# Mutating a minibinder against a molybdate transport regulator

The binder covered a surface of the molybdate transport system regulatory protein from Pseudomonadota where largely hydrophobic strands met a short helix and loops bearing aromatic, polar and basic side chains.

Target sequence: MKASARNQLSGKITGVRTGATYAEVDISLKGGTTLCASVTNESVDKLGLAVGGDALALIKAPQVMIVKEFGGYRLSARNQLAGTVARVQKGAVNAEVVVALEGGDTIAATITNDSVDALGLKVGETATAVFKAGAVILGVVA

Starting minibinder, 85 residues: GESLIKEYADIINSYGDFDQDDEDKFINLLREQYSDEEAQEVLEELAEYMAKQGDGKFVLVVLMLDEFKDESFDIQKFLIKLLSQ

The two are predicted to dock like this:
């Protein structure tokens, strides 16, 4: 069933790696961008998550961070989805920032207006959406 | 202190790929010793220390703040600050 998450991304499962409590599930989006979800081993079983299957990834916009420059670092975050800023919509305090990925998917972040200004985010510029694998909720398409 | 922060950085670096099981272990370590408010302060110091050392795993620590931060704390702004150092 659909959750209220702003980001709902469909893809093919390309890897499932079982750990002690959690499994790491790799999902290929259209255009070849991949993302990783950490789900419980129980969820893998209950949802039948397997390589070749379809999955729906749900991510809440406030859990998505935006970076433009890496400050000379190689970042270790499990999800670093590079794209182009498609929209910057300021509200009263917070802004919605939408990053367009190769292949047509988008990912939205909710960050403060101050952060938009600090980053100098402009439509058409390169930006990377950053979020942890644990922030991804997986479902199957009904 | 500084020596404790260095020990935490060493622990983070000891996990290898730092999967969700590793994150849960570290979160539990902090919860055994600190209130949420205290853990937030520890994680801020840890991320700052690691960033100053050029250790890109500081982002993992920044992302863990979501488990402890109060509602007024802006993780995105903190990340921007560390990346601009």
């Amino acid at each position: 069933m659909k959750a209220s998450a702003r980001n709902q991304l469909s893809g093919k499962i390309t890897g499932v790696r079982t750990g002690a409590t959690y499994a790491e599930v790799d999902i290929s989006l259209k255009g070849g961008t991949t993302l990783c979800a950490s789900v419980t081993n129980e969820s893998v079983d209950k949802l039948g998550l397997a390589v070749g299957g379809d999955a729906l990834a749900l991510i809440k916009a406030p859990q998505v961070m935006i970076v433009k420059e890496f400050g000379g670092y190689r970042l270790s975050a499990r999800n670093q989805l590079a794209g182009t800023v498609a929209r910057v919509q300021k509200g009263a305090v917070n802004a919605e920032v939408v990053v367009a990925l190769e292949g047509g998917d988008t990912i939205a972040a909710t960050i403060t207006n101050d952060s938009v200004d600090a980053l100098g985010l402009k439509v058409g510029e390169t930006a990377t959406a950053v979020f942890k694998a644990g922030a991804v909720i997986l479902g199957v398409v009904a | 202190g500084e020596s404790l922060i260095k020990e935490y950085a060493d622990i983070i670096n000891s996990y290898g790929d730092f999967d969700q099981d590793d994150e849960d272990k570290f979160i539990n370590l902090l919860r055994e010793q600190y209130s949420d408010e205290e853990a937030q302060e520890v994680l801020e110091e840890l991320a700052e220390y690691m960033a100053k050392q050029g250790d890109g795993k500081f982002v993992l620590v920044v992302l863990m703040l979501d488990e402890f931060k109060d509602e007024s704390f802006d993780i995105q702004k903190f990340l921007i600050k560390l990346l601009s150092q």

At the start, the binder's acidic helix 2 faced target T21, Y22 and K132. Helix 4 lay across target M65, Y73, L75 and S76, and helix 5 covered target M65, V67 and the helix carrying S115 and L119. All structures and effects described here came from computation, and none from experiment. Each step mutated the parent sequence, meaning the best design up to that point, and was compared with it.

## Step 1: A51V, D66Q and K77H

The verdict on A51V, D66Q and K77H was better predicted binding, and all three were kept. Binder D66 had only grazed target Q63, whereas Q66 hydrogen-bonded to its backbone, plausibly because an amide offers a donor that a carboxylate lacks. Binder V51 retained the backbone hydrogen bond to target Y73, and H77 stayed peripheral. No mutation could be credited individually.

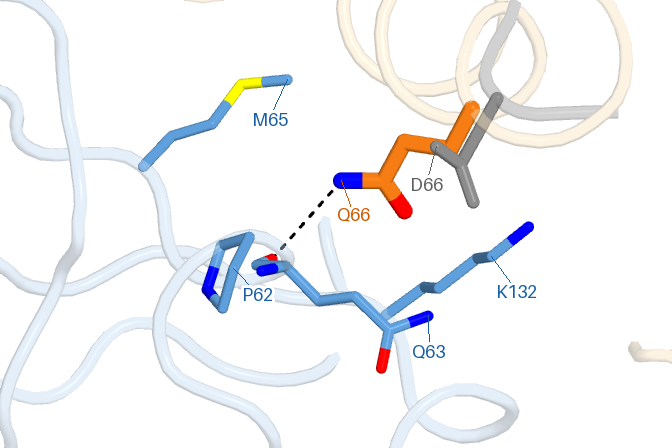
Binder D66Q near target Q63 and M65, with the old side chain gray, the new one orange and target residues blue. The close-ups each come from a single predicted structure, whose polar contacts are dashed; a bond that most other predictions lack is treated as absent in the text.

## Step 2: E23W, D55E and Q76W

Applied to this binder, E23W, D55E and Q76W were predicted to be highly detrimental and were discarded. No reliable complex emerged. In the parent sequence, E23 formed a salt bridge with target K132, Q76 hydrogen-bonded to the backbone of target I66, and D55 brushed target Y73. Bulky indoles probably suited the first two sites poorly.

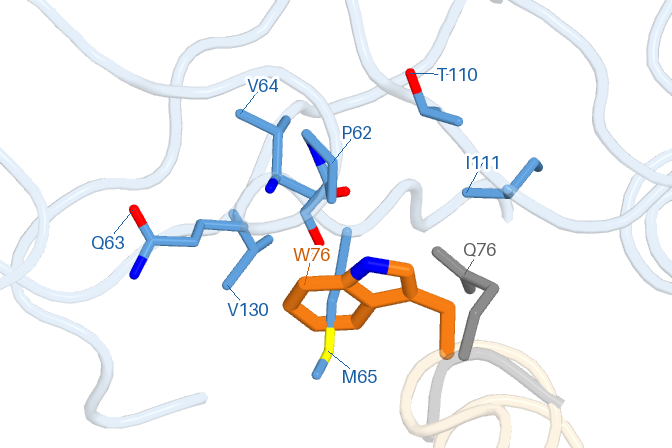
Binder Q76W, laid onto the earlier design's pose, near target V64, M65 and I111.

## Step 3: F58V

F58V appeared to impair modelled binding, so the phenylalanine stayed. Its ring, on helix 4, had rested against target Y73 and L75, while valine made no lasting contact. Binder L83 picked up target Y73, but apparently that could not compensate for the shorter side chain.

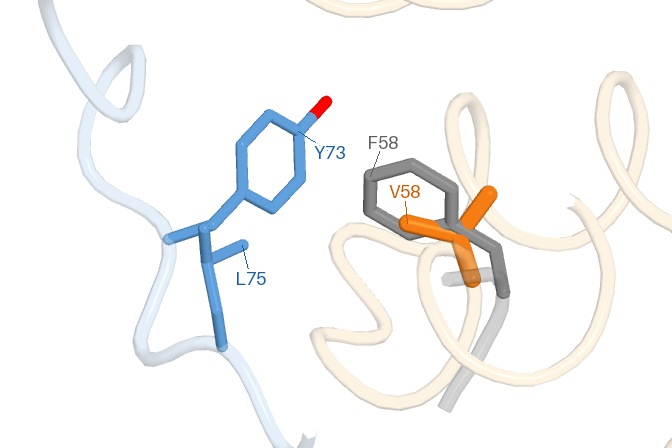
Binder F58V beside target Y73 and L75.

## Step 4: Q20E, Q66S and I75E

With Q20E, Q66S and I75E in place, the binder was expected to hold far more loosely, and the set was dropped. Its position on the target became uncertain. Previously, binder Q20 had leaned on target Y22, Q66 had bonded to target Q63, and I75 had grazed target M65. Placing a charge beside methionine or shortening the hydrogen-bonding side chain could each have contributed.

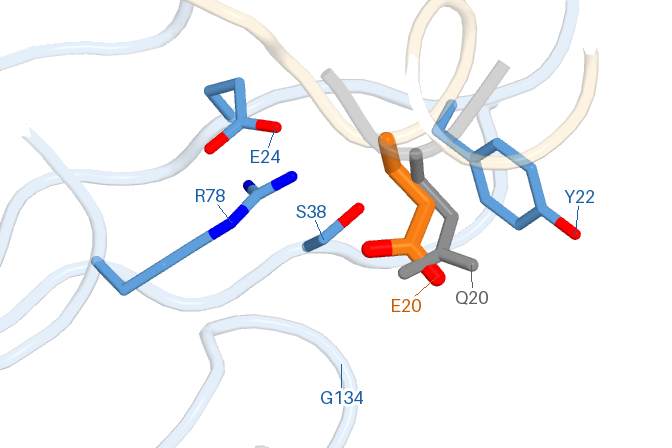
Binder Q20E with target Y22, E24 and S38.

## Step 5: Q66F and L83S

Q66F with L83S likely disfavored complex formation, by the prediction, and neither was retained. Binder F66 lay against target Q63 but could not supply glutamine's hydrogen bond. Near the end of helix 5, serine gave up leucine's hydrophobic contacts with target V67 and F70. Either loss might explain the decline.

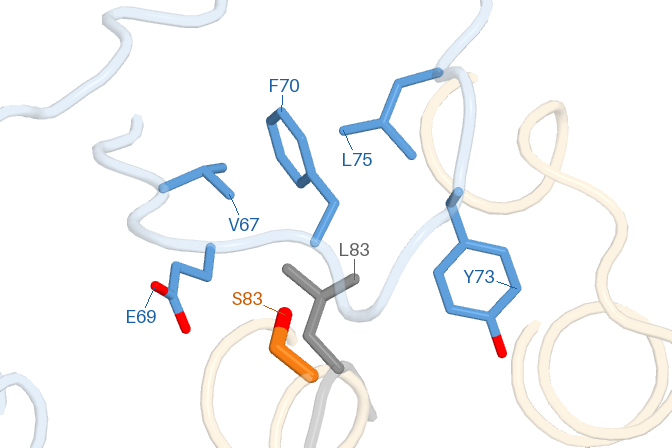
Binder L83S near target V67, F70 and Y73.

## Step 6: V59I

For V59I, the prediction was better binding, and the mutation joined the parent sequence. On helix 4, isoleucine preserved valine's contacts with target L75, S76 and A77 and also reached V130. The extra carbon seemed to fill spare hydrophobic space while preserving the branched shape. Elsewhere, the backbone of binder F18 gained a hydrogen bond to target R78.

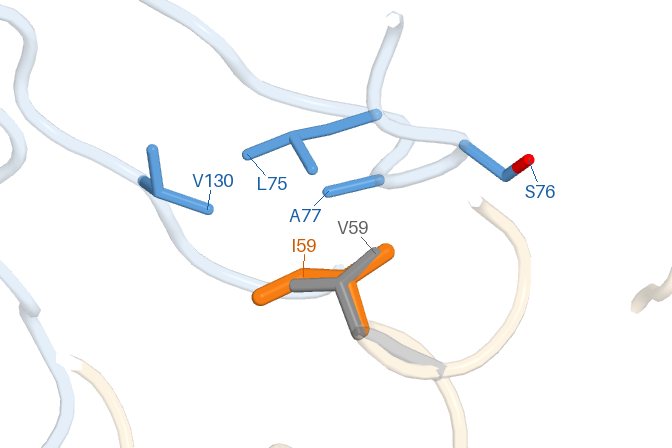
Binder V59I among target L75, S76, A77 and V130.

## Step 7: L60Y, V62R and Q66F

Introduced together, L60Y, V62R and Q66F were predicted to harm binding severely and were rejected. The variant had no dependable binding mode. Along the parent sequence's helix 4, L60 had met target S76, V62 target M65, and Q66 the backbone of target Q63. Added bulk, charge against methionine and a missing donor were all possible causes.

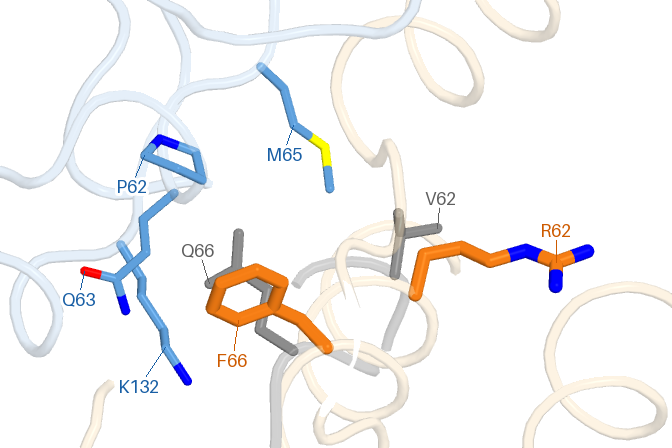
Binder Q66F and V62R, laid onto the earlier design's pose, near target Q63, M65 and K132.

## Step 8: I5A and D55N

I5A with D55N appeared to improve computed binding, and both were carried forward. Binder position 5, in helix 1, had no persistent target contact before or after, and loop residue 55 still only skimmed target Y73. Binder V51 now settled against that tyrosine, but the mutated residues' own contacts did not explain the gain.

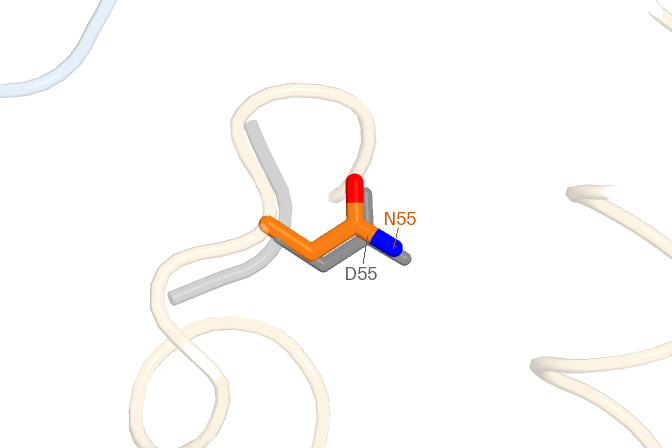
Binder D55N, with no target residue close enough to be drawn.

## Step 9: I59H and L60S

Once I59H and L60S were introduced, predicted binding became much weaker, and the parent sequence stood. The binder could not be placed with confidence. Histidine put a polar ring where isoleucine had fitted against target L75, A77 and V130, and serine replaced the leucine covering target S76. Helix 4 had probably lost too much hydrophobic surface.

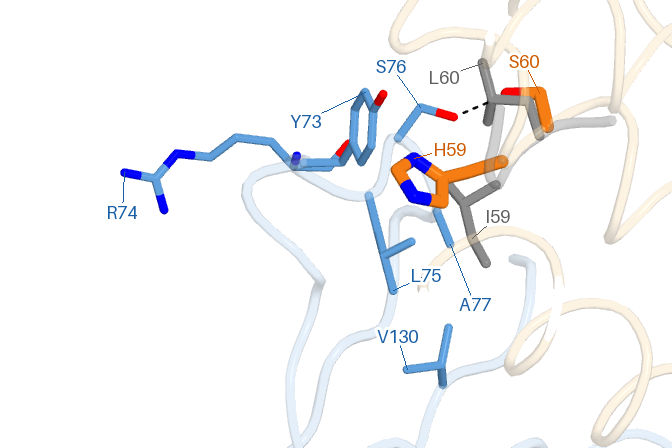
Binder I59H and L60S with target L75, S76, A77 and V130.

## Step 10: G54M, Q76L and H77W

G54M, Q76L and H77W were computed to disfavor the complex strongly and were set aside. No trustworthy arrangement was found. Binder G54 and H77 had made only glancing contacts, while Q76 had nestled among target M65, I111 and S115. Leucine could not reproduce its hydrogen bond to target I66, although the larger residues at the rim may also have interfered.

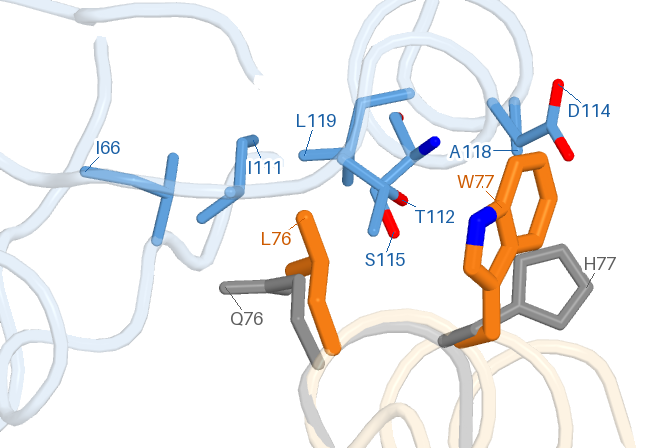
Binder Q76L and H77W, laid onto the earlier design's pose, near target I66, I111, S115 and A118.

## Step 11: F18M, E44I and E67D

The F18M, E44I and E67D variant came out ahead in predicted binding and became the parent sequence. Binder F18 had by now been only lightly touching target R78, whereas M18 made a backbone hydrogen bond to it. The shorter D67 kept the salt bridge to target K132, and position 44 remained off the interface. Binder Q20 gained contact with target S38, while V51 lost its packing against target Y73. These small shifts did not single out a cause.

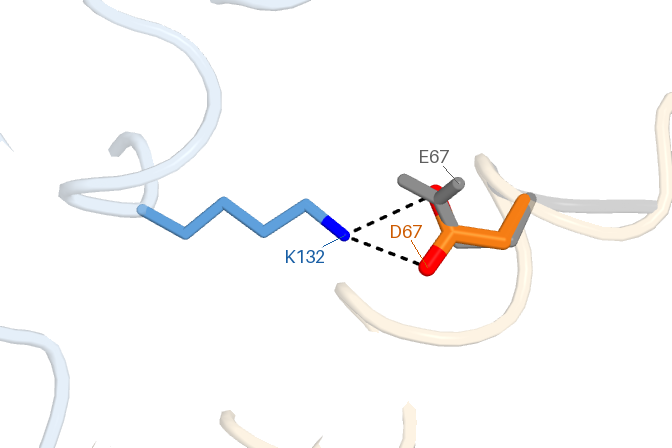
Binder E67D beside target K132.

## Step 12: Q76M

On its own, Q76M was predicted to be very damaging, so glutamine stayed in helix 5. Methionine still fitted against target M65, I111 and S115 and contacted I66, but the hydrogen bond to the I66 backbone was gone. With size and packing so similar, that bond was the likely difference: covering a polar backbone group without giving it a partner is costly. The earlier leucine and tryptophan variants were consistent with this.

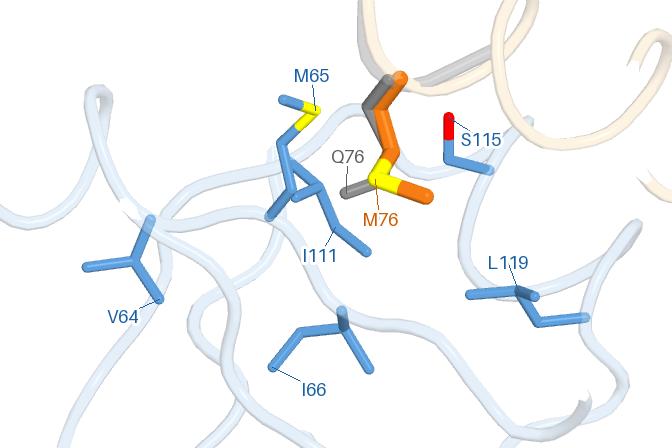
Binder Q76M among target M65, I66, I111 and S115.

## Step 13: D21V

D21V appeared to weaken binding in the model and was not kept. From helix 2, the aspartate had hydrogen-bonded to the backbone of target A20 and T21 and to the T21 side chain. Valine, with no side-chain acceptor, retained only the contact with target Y22. The salt bridge from binder D17 to target R78 and the contact of binder Q20 with target S38 also vanished, suggesting that D21 steadied its neighbors.

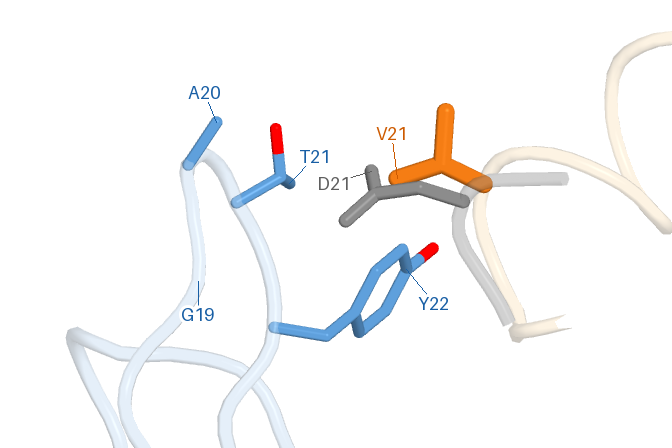
Binder D21V next to target A20, T21 and Y22.

## Step 14: F58M and L79W

Carrying F58M and L79W, the binder was expected to bind much more loosely, and both were discarded. Binder M58 kept target Y73 but lost L75, while W79 spread beyond target M65 onto V67 and L75. Nearby, binder I59 gained contact with target M65, binder I75 lost it, and L63 left target F131. The indole may have disturbed the fit, though losing the phenylalanine had already proved unfavorable with valine.

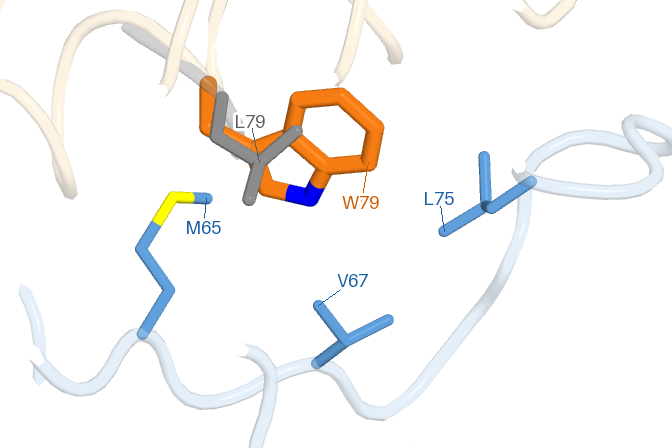
Binder L79W against target M65, V67 and L75.

## Step 15: D19A, Q66R and I75S

D19A, Q66R and I75S likely worked heavily against complex formation, as modelled, and were dropped. Binder R66 lost the hydrogen bond to target Q63, and S75 scarcely reached target M65. Binder A19 and K57 settled onto target E24 and S76, respectively, and Q20 gained a backbone hydrogen bond to that E24. However, binder D17 and M18 both lost their bonds to target R78, and the losses apparently dominated.

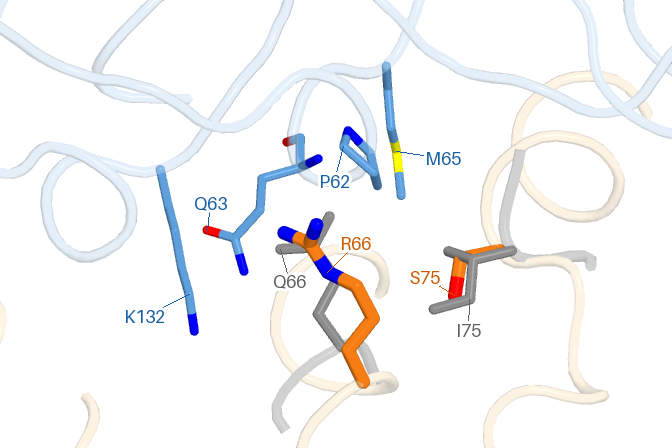
Binder Q66R and I75S near target P62, Q63 and M65.

## Step 16: E23L, V51L and D74T

For E23L, V51L and D74T, the computed result was far worse binding, leaving the parent sequence unchanged. No convincing complex was obtained. Leucine could not replace binder E23's salt bridge with target K132, and threonine may have upset D74's hydrogen bond to target T112. Binder V51 had bonded to target Y73 through its backbone, so that mutation's role was harder to infer.

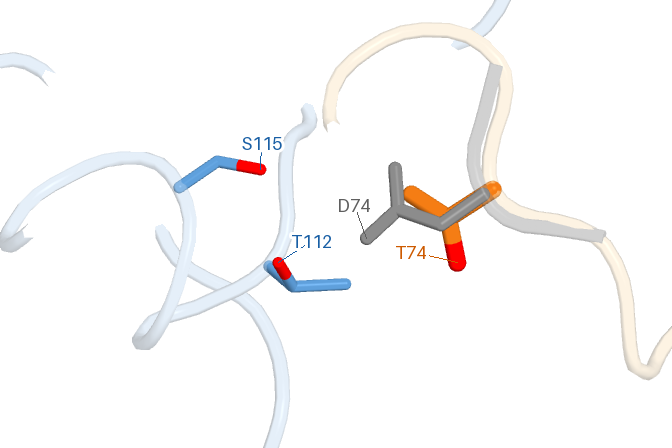
Binder D74T beside target T112 and S115.

## Step 17: D21P

In this binder, D21P was predicted to be strongly detrimental and was rejected. Like valine, proline contacted only target Y22, abandoning the hydrogen bonds to A20 and T21, and the neighboring links to target R78 and S38 went too. Binder D24 additionally lost its packing on target Y22. Proline's constrained backbone may have shifted helix 2, which would account for the larger penalty.

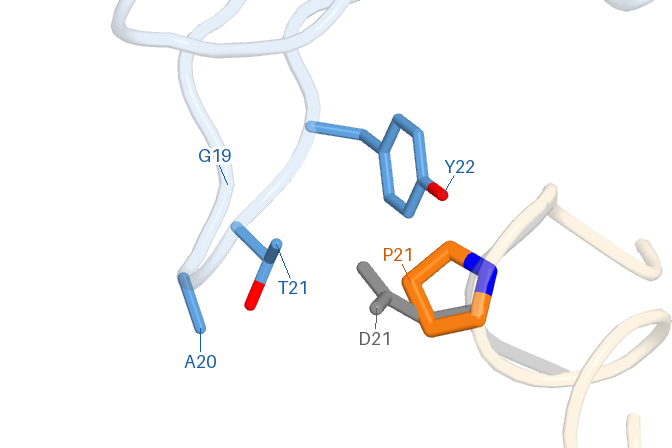
Binder D21P next to target A20, T21 and Y22.

## Step 18: D17E, K57Q and L79M

D17E, K57Q and L79M appeared to impair predicted binding greatly, and none was retained. Despite keeping its charge, binder E17 lost the salt bridge to target R78. Binder Q57 rested more fully on target S76, but the backbone-to-backbone hydrogen bond between binder G56 and that serine disappeared. Binder M79 added contact with target V67. Extra packing seemingly could not offset the lost polar interactions.

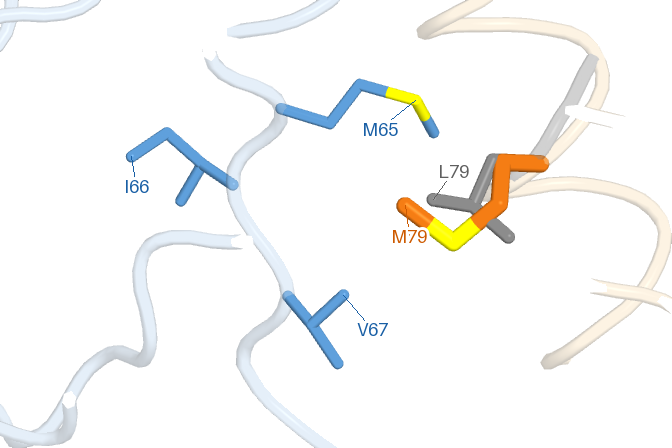
Binder L79M near target M65, I66 and V67.

## The resulting design and what this target wants

The best design was the one made in step 11, with far better predicted binding than the start and a confidently modelled interface. It carried I5A, F18M, E44I, A51V, D55N, V59I, D66Q, E67D and K77H, of which only V59I was tested alone.

Final sequence: GESLAKEYADIINSYGDMDQDDEDKFINLLREQYSDEEAQEVLIELAEYMVKQGNGKFILVVLMLQDFKDESFDIQHFLIKLLSQ

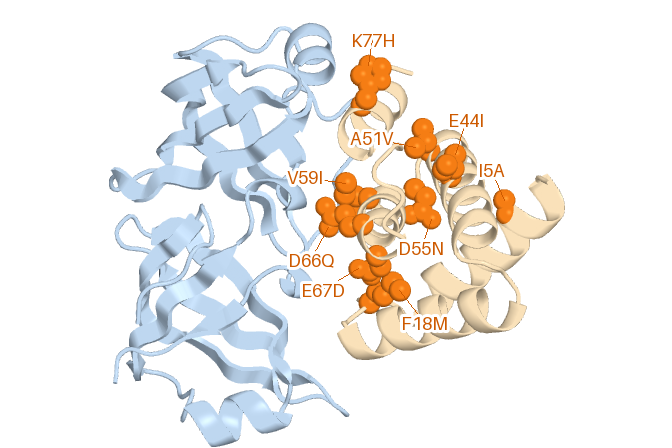
The whole final complex, with the target pale blue, the binder pale orange and side chains that differ from the start as orange spheres.

The predictions favored closely fitted hydrophobic side chains flanked by hydrogen bonds to the target's backbone. Single mutations gave the clearest guidance. At binder position 58, phenylalanine spanned target Y73 and L75, and at 59, isoleucine reached target V130. Position 76 favored glutamine for the backbone of target I66, and position 21 favored aspartate for the target's A20 and T21 loop.

Combined mutations gave more tentative support to glutamine at binder position 66, facing target Q63, and to aliphatic residues at 75, 79 and 83 over target M65, V67 and F70. The favored design also matched the target's basic residues with acids, pairing binder D17 with target R78 and binder E23 and D67 with target K132.

The predictions argued against replacing the polar anchors with hydrophobic residues, even ones of similar size, and against shrinking binder F58. Less directly, they discouraged crowding helices 4 and 5 with new aromatic rings or putting polar and charged residues on their hydrophobic faces.